Scientist: The target is a thioredoxin family protein from Nitrospira sp.: MRRVDFYVHSGCLSEKSILSLAVEVLKLDPTWTVTVHQLAEPDIERQGFAVLPAIVINGRTVATGVPNKEWLLRKMGEWTQLNQ

The starting antibody Fv, numbered sequentially along each chain, is: VH: QVQLQQSGAELVKPGASVKLSCKASGYTDLVAPMQWVKQRPGQGLEWIGEIYPIVLETNYNQKFKGKATLTVDTSSSTAYMQLSSLTSEDSAVYYCANGGATMAYWGQGTTLTVSS VL: DVVMTQTPLSLPVSLGDQASISCRSSQSLVTFTGANAFHWYLQKPGQSPKLLIYKASNRASGVPDRFSGSGSGTDFTLKISRVEAEDLGVYFCSQSLYLPRTFGGGTKLEIK

Computed backbone of the complex, before any changes:
């Protein structure tokens, strides 16, 4: 259960930044599952996100917007320590 | 479920270039790189490089810089590797692989024979 | 480059035997989150490599439980509890933490 999911509105200004962040995260810890969900407006409502982009670690939203890469990596490390 | 279908065997002359293809089906992972691996007959595996299709970033093994050029066509879910200035040392089976950094899915391989 | 050293290079066995293959890396393969970026592949004769074990100890989909992976950091082991004919081929270890990605030299499992 080592996964990070990125949810982004398809075509929005932050999309490129989220895609780049997701690739960087995978490169830095390739043992994690990294997935980007490009959502259209109907799917956004079905997913229940109030704000996009959203970053989800093991089912829990940990950030909205485009966070600092080093902050996100620290959150991934904290998750593994807390849920061992 | 991901399937990788590679282009057919190639017989080429020294000094030529060739472009090998790898078509993915059933995959939707935007961040996973497509990776390429060389295997000479009866030999081990050599990593050539990788391309991250959504950001078009490439990383090459230094041994293959200038030899291999990796590209993708995202509309057709097809990755390409061009090999230039071919010599007999380029005769090998070439694999594409995907499924994250673990290379969970491999193509069937493309045999390249460089013969004068 | 991270060097992956497999032993033995050739492993002749009788069917039903236990087999053990070792792989050592020149650098630790533990990521900052504590997992091993280390994998095993099997290449059967005439086939492409297939993922067997990922992250040192996890069996890929469809891999029988007679295969087990263990180890951490720099020393890794693949064990086959009872070798079957379908297990014959060349086993490769690999690391996915450092660029370039590197493979072990292979271990050929064959019937004596």

Colleague: All structures here are predicted, and the binding outcomes are computed from them rather than measured.

Scientist: What happens in the first round, with VH V31I and VL A37Y?

Colleague: VH Val31 nestles against target Ala22, Val23, Leu26, Val34 and Val36, while VL Ala37 grazes target Pro30 and Thr31. The pair is predicted to impair binding severely. No reliable complex emerges, perhaps because the larger side chains crowd the interface. The starting design remains our template.

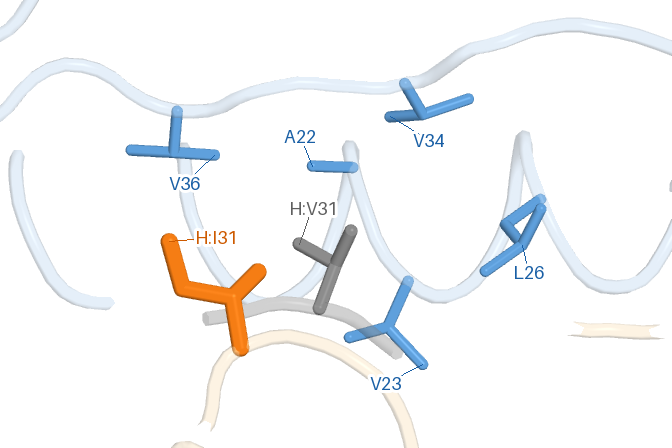
VH V31I overlaid on the earlier pose near target Val23, Leu26 and Val34, with the old side chain gray, the new orange and the target blue. Throughout, dashed lines are the polar contacts of just the one model drawn; some don't hold up in repeat predictions, and the text doesn't count them.

Scientist: And VH P33L with VH Y52N?

Colleague: VH Pro33 brushes target Leu26, and VH Tyr52 rests on target Val23 and Lys27. The predicted loss is large. The binding mode becomes uncertain, possibly because asparagine cannot cover the surface the ring does.

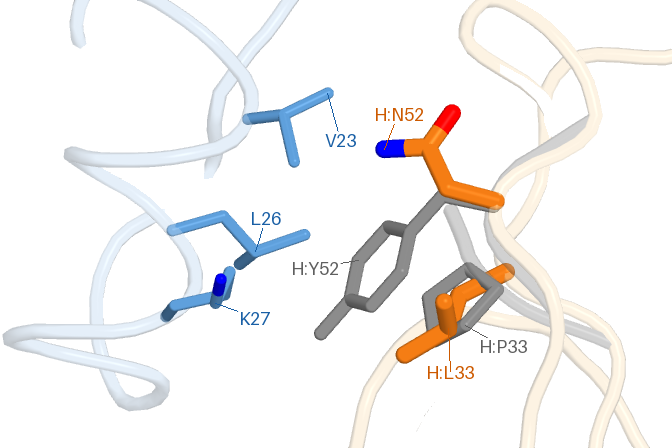
VH Y52N and P33L overlaid on the earlier pose near target Val23, Leu26 and Lys27.

Scientist: What about VH D29N and L30D?

Colleague: VH Asp29 lightly touches target Val34, as VH Leu30 does target Val36 and Gln38. This variant is predicted to bind more tightly and becomes the template. VH Asn29 hydrogen-bonds to the target's Val34 backbone, while VH Asp30 only skims target Gln38. Unlike aspartate, asparagine can donate a hydrogen bond, which may help, though either replacement could be responsible.

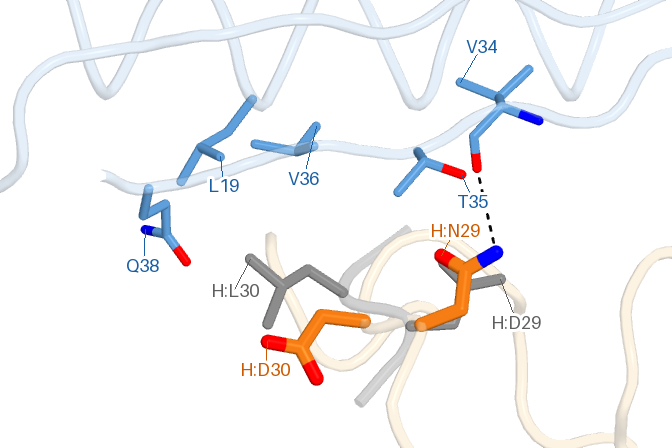
VH D29N and L30D beside target Val34, Val36 and Gln38.

Scientist: How do VL T31D and A35T fare?

Colleague: VL Thr31 hydrogen-bonds to target Asp29, and VL Ala35 lies against target Thr31. The modelled interaction gets much weaker, with no dependable pose. Repulsion between the new aspartate and target Asp29 is a plausible cause.

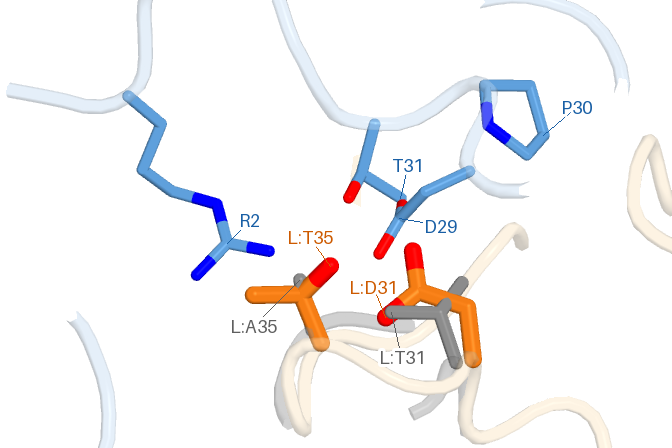
VL T31D and A35T overlaid on the earlier pose near target Asp29 and Thr31.

Scientist: And VH V31L with I54K?

Colleague: VH Val31 sits between the target's helix and strand, and VH Ile54 meets target Leu19. This is expected to be a weaker binder. VH Leu31 lacks valine's contacts with target Leu26 and Thr35, and VH Lys54 trades target Leu19 for a hydrogen bond to target Gln38. VL gains some packing but loses a hydrogen bond. A poorer hydrophobic fit may outweigh the additions.

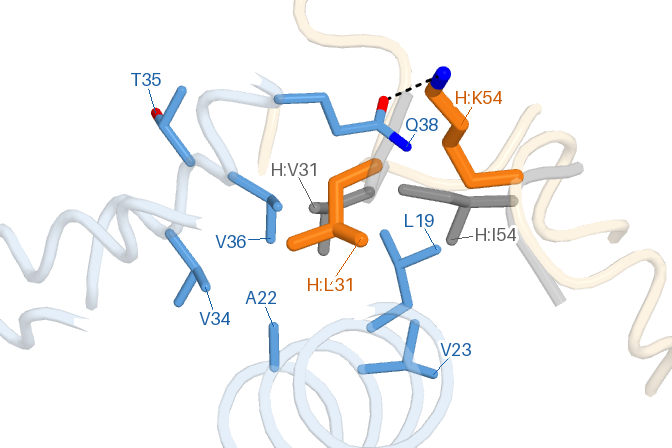
VH V31L and I54K among target Leu19, Val23, Val34 and Gln38.

Scientist: What do VH G99M and T102D do?

Colleague: Neither original residue, both in CDR-H3, consistently reaches the target. The result is a predicted gain, and both replacements join the template. VH Met99 still makes no steady contact, and VH Asp102 just reaches target Thr33. VH Ala101 shifts from target Pro30 to Thr31 and Trp32, while VH Asn29 swaps its hydrogen bond for packing against target Thr35. The benefit may be indirect, through loop positioning.

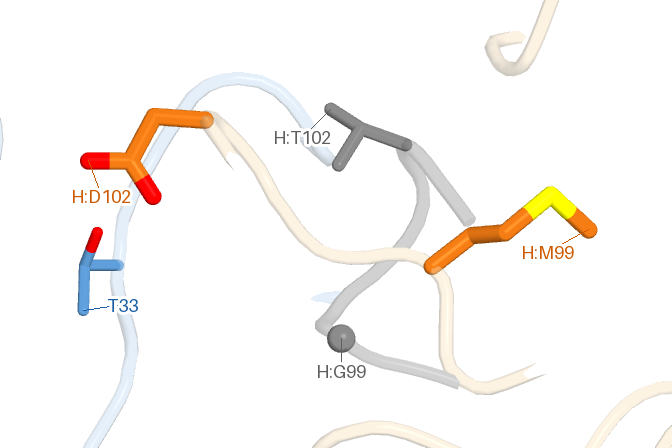
VH T102D and G99M near target Thr33, with the old binder overlaid on the new pose.

Scientist: What about VH A32V and VL T31Y?

Colleague: VH Ala32 grazes target Leu26, and VL Thr31 bonds to target Asp29. The variant is predicted to bind far more weakly. VH Val32 adds no contact. VL Tyr31 bonds to the target's Leu28 backbone, but VL Thr33 loses its hydrogen bonds to target Asp29 and Trp32, suggesting that the ring disrupts this polar network.

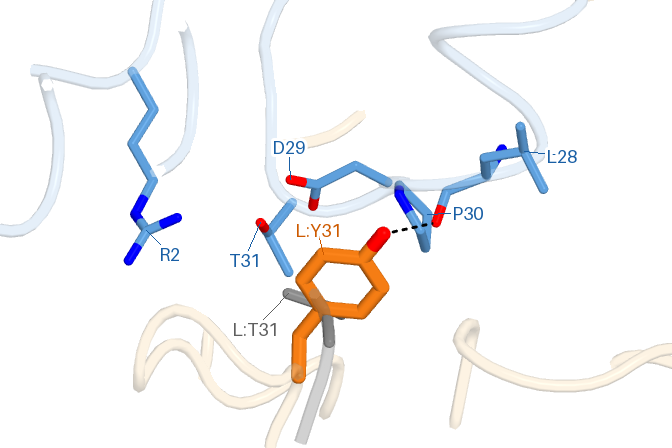
VL T31Y beside target Leu28 and Asp29.

Scientist: And VH A32P with V55I?

Colleague: VH Ala32 is at the edge of target Leu26, and VH Val55 covers target Leu19 and Val23. The modelled interaction gets stronger, making this the template. VH Pro32 takes over packing against target Leu26 from VH Val31, and VH Ile55 keeps the same helix partners. VH Asn29 now bonds to target Thr35 and the Val34 backbone. Proline may steady the loop, though isoleucine's extra bulk could also contribute.

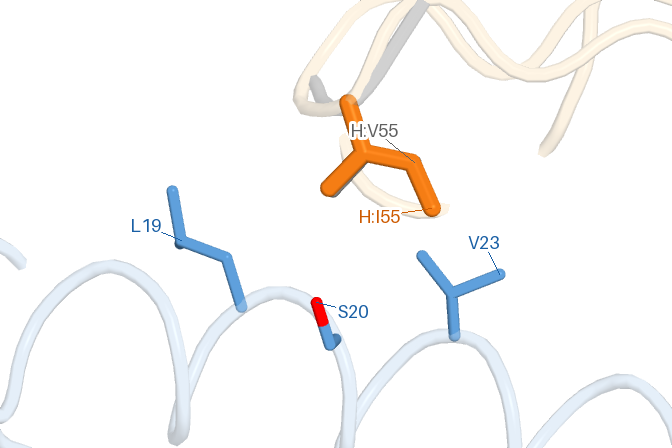
VH V55I beside target Leu19, Ser20 and Val23.

Scientist: How does the round with VH V31G and A101T go?

Colleague: VH Val31 lies along target Val34, Thr35 and Val36, and VH Ala101 meets target Thr31 and Trp32. There is a large predicted loss. VH Gly31 hardly reaches the target, and VH Thr101 retains only target Thr31. Lost packing at either site could explain it.

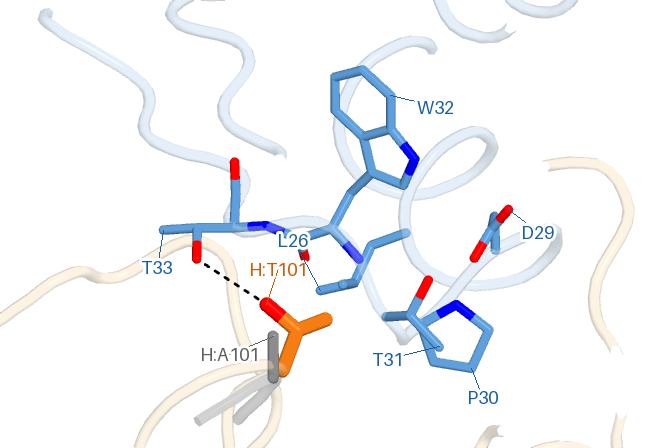
VH A101T beside target Thr31 and Trp32.

Scientist: What about VH V31T with VL K55S?

Colleague: VH Val31 contacts that same strand, while VL Lys55 rests on target Thr31, near the positive target Arg2. Predicted binding is about the same, so the template stays. VH Thr31 touches target Val34 and bonds to the Val36 backbone, probably fitting because it has valine's shape. VL Ser55 gives up most of lysine's contact but removes a possible repulsion.

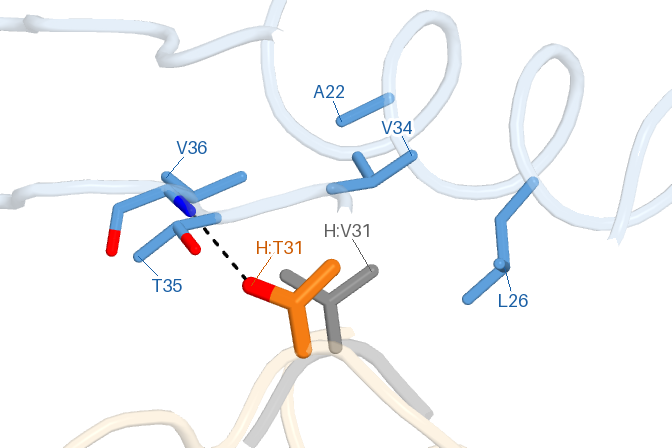
VH V31T beside target Val34, Thr35 and Val36.

Scientist: And VH Y52G with VL S96G?

Colleague: VH Tyr52 covers target Val23 and Lys27, and VL Ser96 skims target Pro30. This is expected to be a much weaker binder. It finds no convincing placement, plausibly because the ring's packing is gone and glycines loosen the loops.

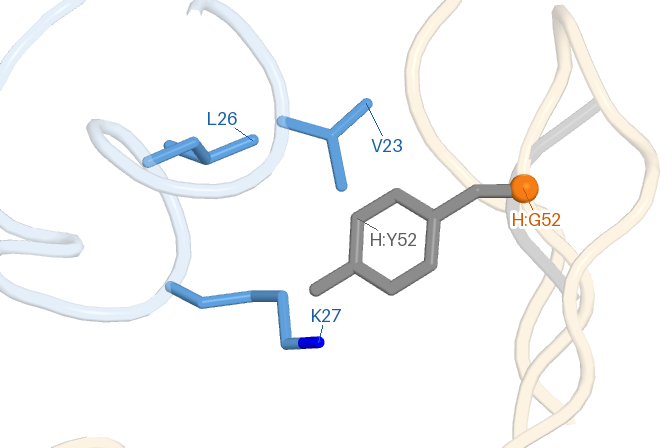
VH Y52G overlaid on the earlier pose near target Val23 and Lys27.

Scientist: What happens with VH V31I and VL T31L?

Colleague: VH Val31 lines the target strand, and VL Thr31 bonds to target Asp29. The replacements are predicted to impair binding greatly. The pose is unresolved, but leucine lacks threonine's hydroxyl, and isoleucine may again be too large.

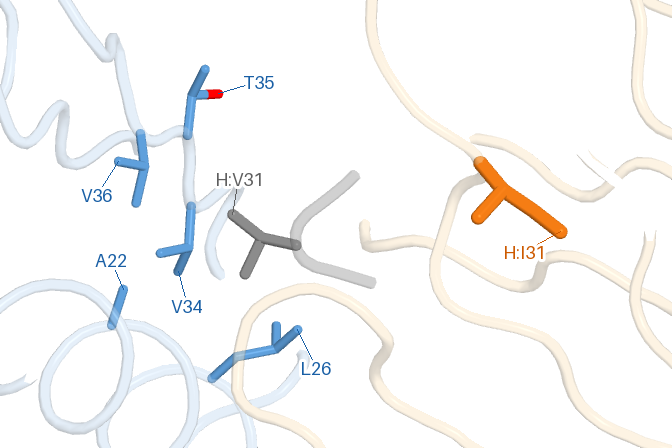
VH V31I overlaid on the earlier pose near target Val34, Thr35 and Val36.

Scientist: And VL T31L paired with F32D?

Colleague: Both original residues contact target Asp29, and VL Phe32 also reaches target Leu73. The modelled interaction gets far weaker. No trustworthy complex results; the missing hydroxyl, the missing ring and an acid near target Asp29 are all possible causes.

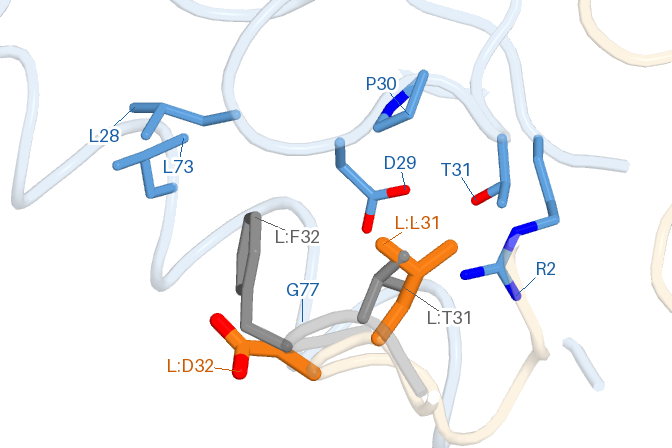
VL F32D and T31L overlaid on the earlier pose near target Asp29 and Leu73.

Scientist: How about VH V31M and VL N36L?

Colleague: VH Val31 sits against the target strand, while VL Asn36 brushes target Thr31. The predicted loss is large. VH Met31 also reaches target Ala22 and Val23, and VL Leu36 remains peripheral. However, VH Asn29 loses its bond to target Thr35, and VH Ile54 leaves target Val23. Methionine may gain contacts at its neighbors' expense.

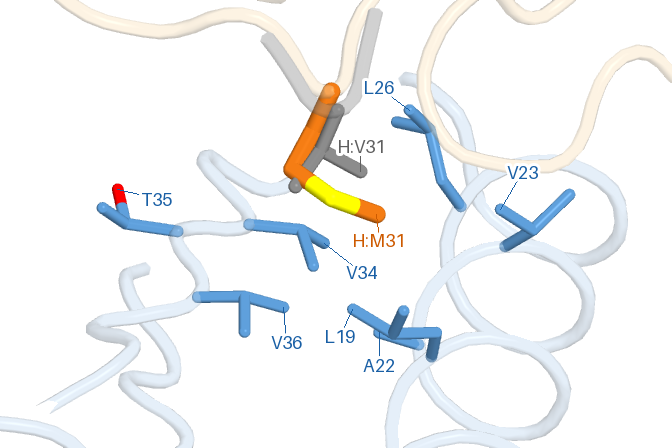
VH V31M among target Ala22, Val23, Val34 and Thr35.

Scientist: What do VH N59L and VL A37L do?

Colleague: VH Asn59 grazes target Lys27, as VL Ala37 does target Pro30 and Thr31. The variant is predicted to bind much more weakly and has no reliable pose. Such marginal contacts do not explain the loss, although VL position 37 may have little room.

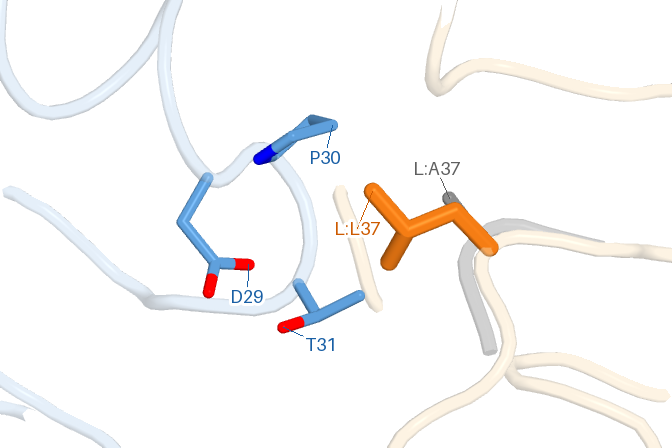
VL A37L overlaid on the earlier pose near target Pro30 and Thr31.

Scientist: And VH N29L with Y52K?

Colleague: VH Asn29 bonds to target Val34 and Thr35, and VH Tyr52 lies over target Val23 and Lys27. A far weaker binder is expected. Its placement is uncertain, but leucine cannot form those bonds, and lysine could repel target Lys27.

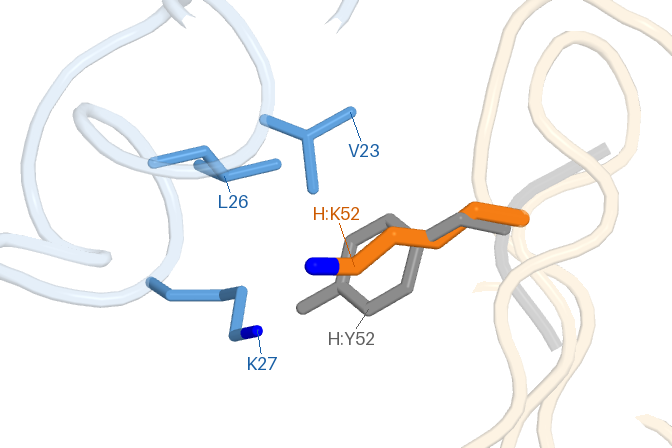
VH Y52K overlaid on the earlier pose near target Val23 and Lys27.

Scientist: What about VL F32E and G34Y?

Colleague: VL Phe32 meets target Asp29 and Leu73, while VL Gly34 just reaches target Arg2. The pair is predicted to impair binding sharply, leaving no clear pose. Glutamate may repel target Asp29, and tyrosine may not fit where glycine does.

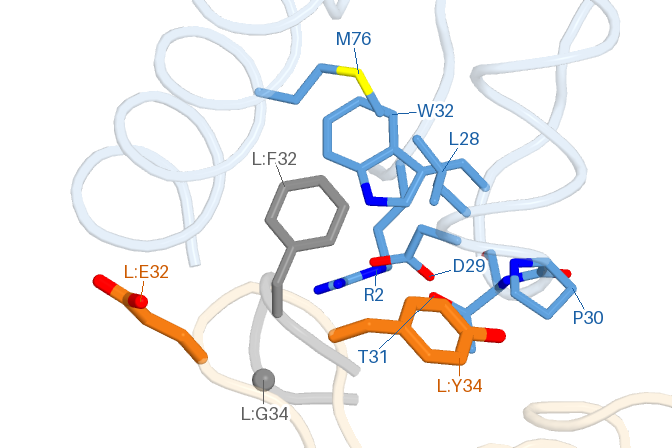
VL G34Y and F32E overlaid on the earlier pose near target Arg2 and Asp29.

Scientist: And VL F32Y with K55Q?

Colleague: VL Phe32 spans target Asp29 and Leu73, and VL Lys55 touches target Thr31 near Arg2. Predicted binding is essentially unchanged, and the template is kept. VL Tyr32 rests against target Leu73 and Arg74, while VL Gln55 bonds to the target's Thr31 backbone. Retaining a ring probably preserves enough packing.

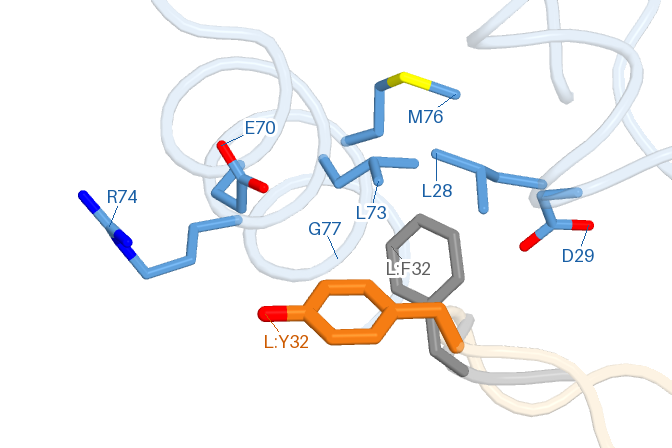
VL F32Y beside target Asp29, Leu73 and Arg74.

Scientist: Which design comes out best overall?

Colleague: The template carrying VH D29N, L30D, A32P, V55I, G99M and T102D, with VL unchanged. It is predicted to bind far more tightly than the starting design, with a confidently modelled interface.

Its sequence is: VH: QVQLQQSGAELVKPGASVKLSCKASGYTNDVPPMQWVKQRPGQGLEWIGEIYPIILETNYNQKFKGKATLTVDTSSSTAYMQLSSLTSEDSAVYYCANMGADMAYWGQGTTLTVSS VL: DVVMTQTPLSLPVSLGDQASISCRSSQSLVTFTGANAFHWYLQKPGQSPKLLIYKASNRASGVPDRFSGSGSGTDFTLKISRVEAEDLGVYFCSQSLYLPRTFGGGTKLEIK

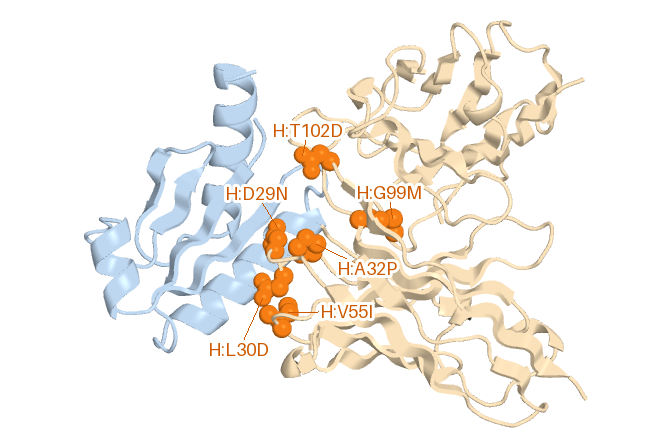
The final complex, with the target pale blue, the binder pale orange and side chains that differ from the start as orange spheres.

Scientist: So what does this target want from a binder?

Colleague: Replacements come in pairs here, so individual preferences are inferences. Along the target helix, the predictions favor hydrophobic cover: VH Ile54 and Ile55 on target Leu19 and Val23, VH Pro32 on target Leu26, and aromatic VH Tyr52 on target Val23 and Lys27. VH Glu57 forms a salt bridge with that lysine. Along the strand, they favor a hydrogen-bonding amide at VH 29 and a valine-sized side chain at VH 31.

Around target Asp29, they favor small hydroxyl residues at VL 31 and 33, plus a ring at VL 32 reaching target Leu73. Small VH Ala101 and VL Ala35 sit against target Thr31.

They disfavor acids near target Asp29, removal of the VH Tyr52 ring, glycine or larger side chains at VH 31, and extra bulk at VL 31 or 37.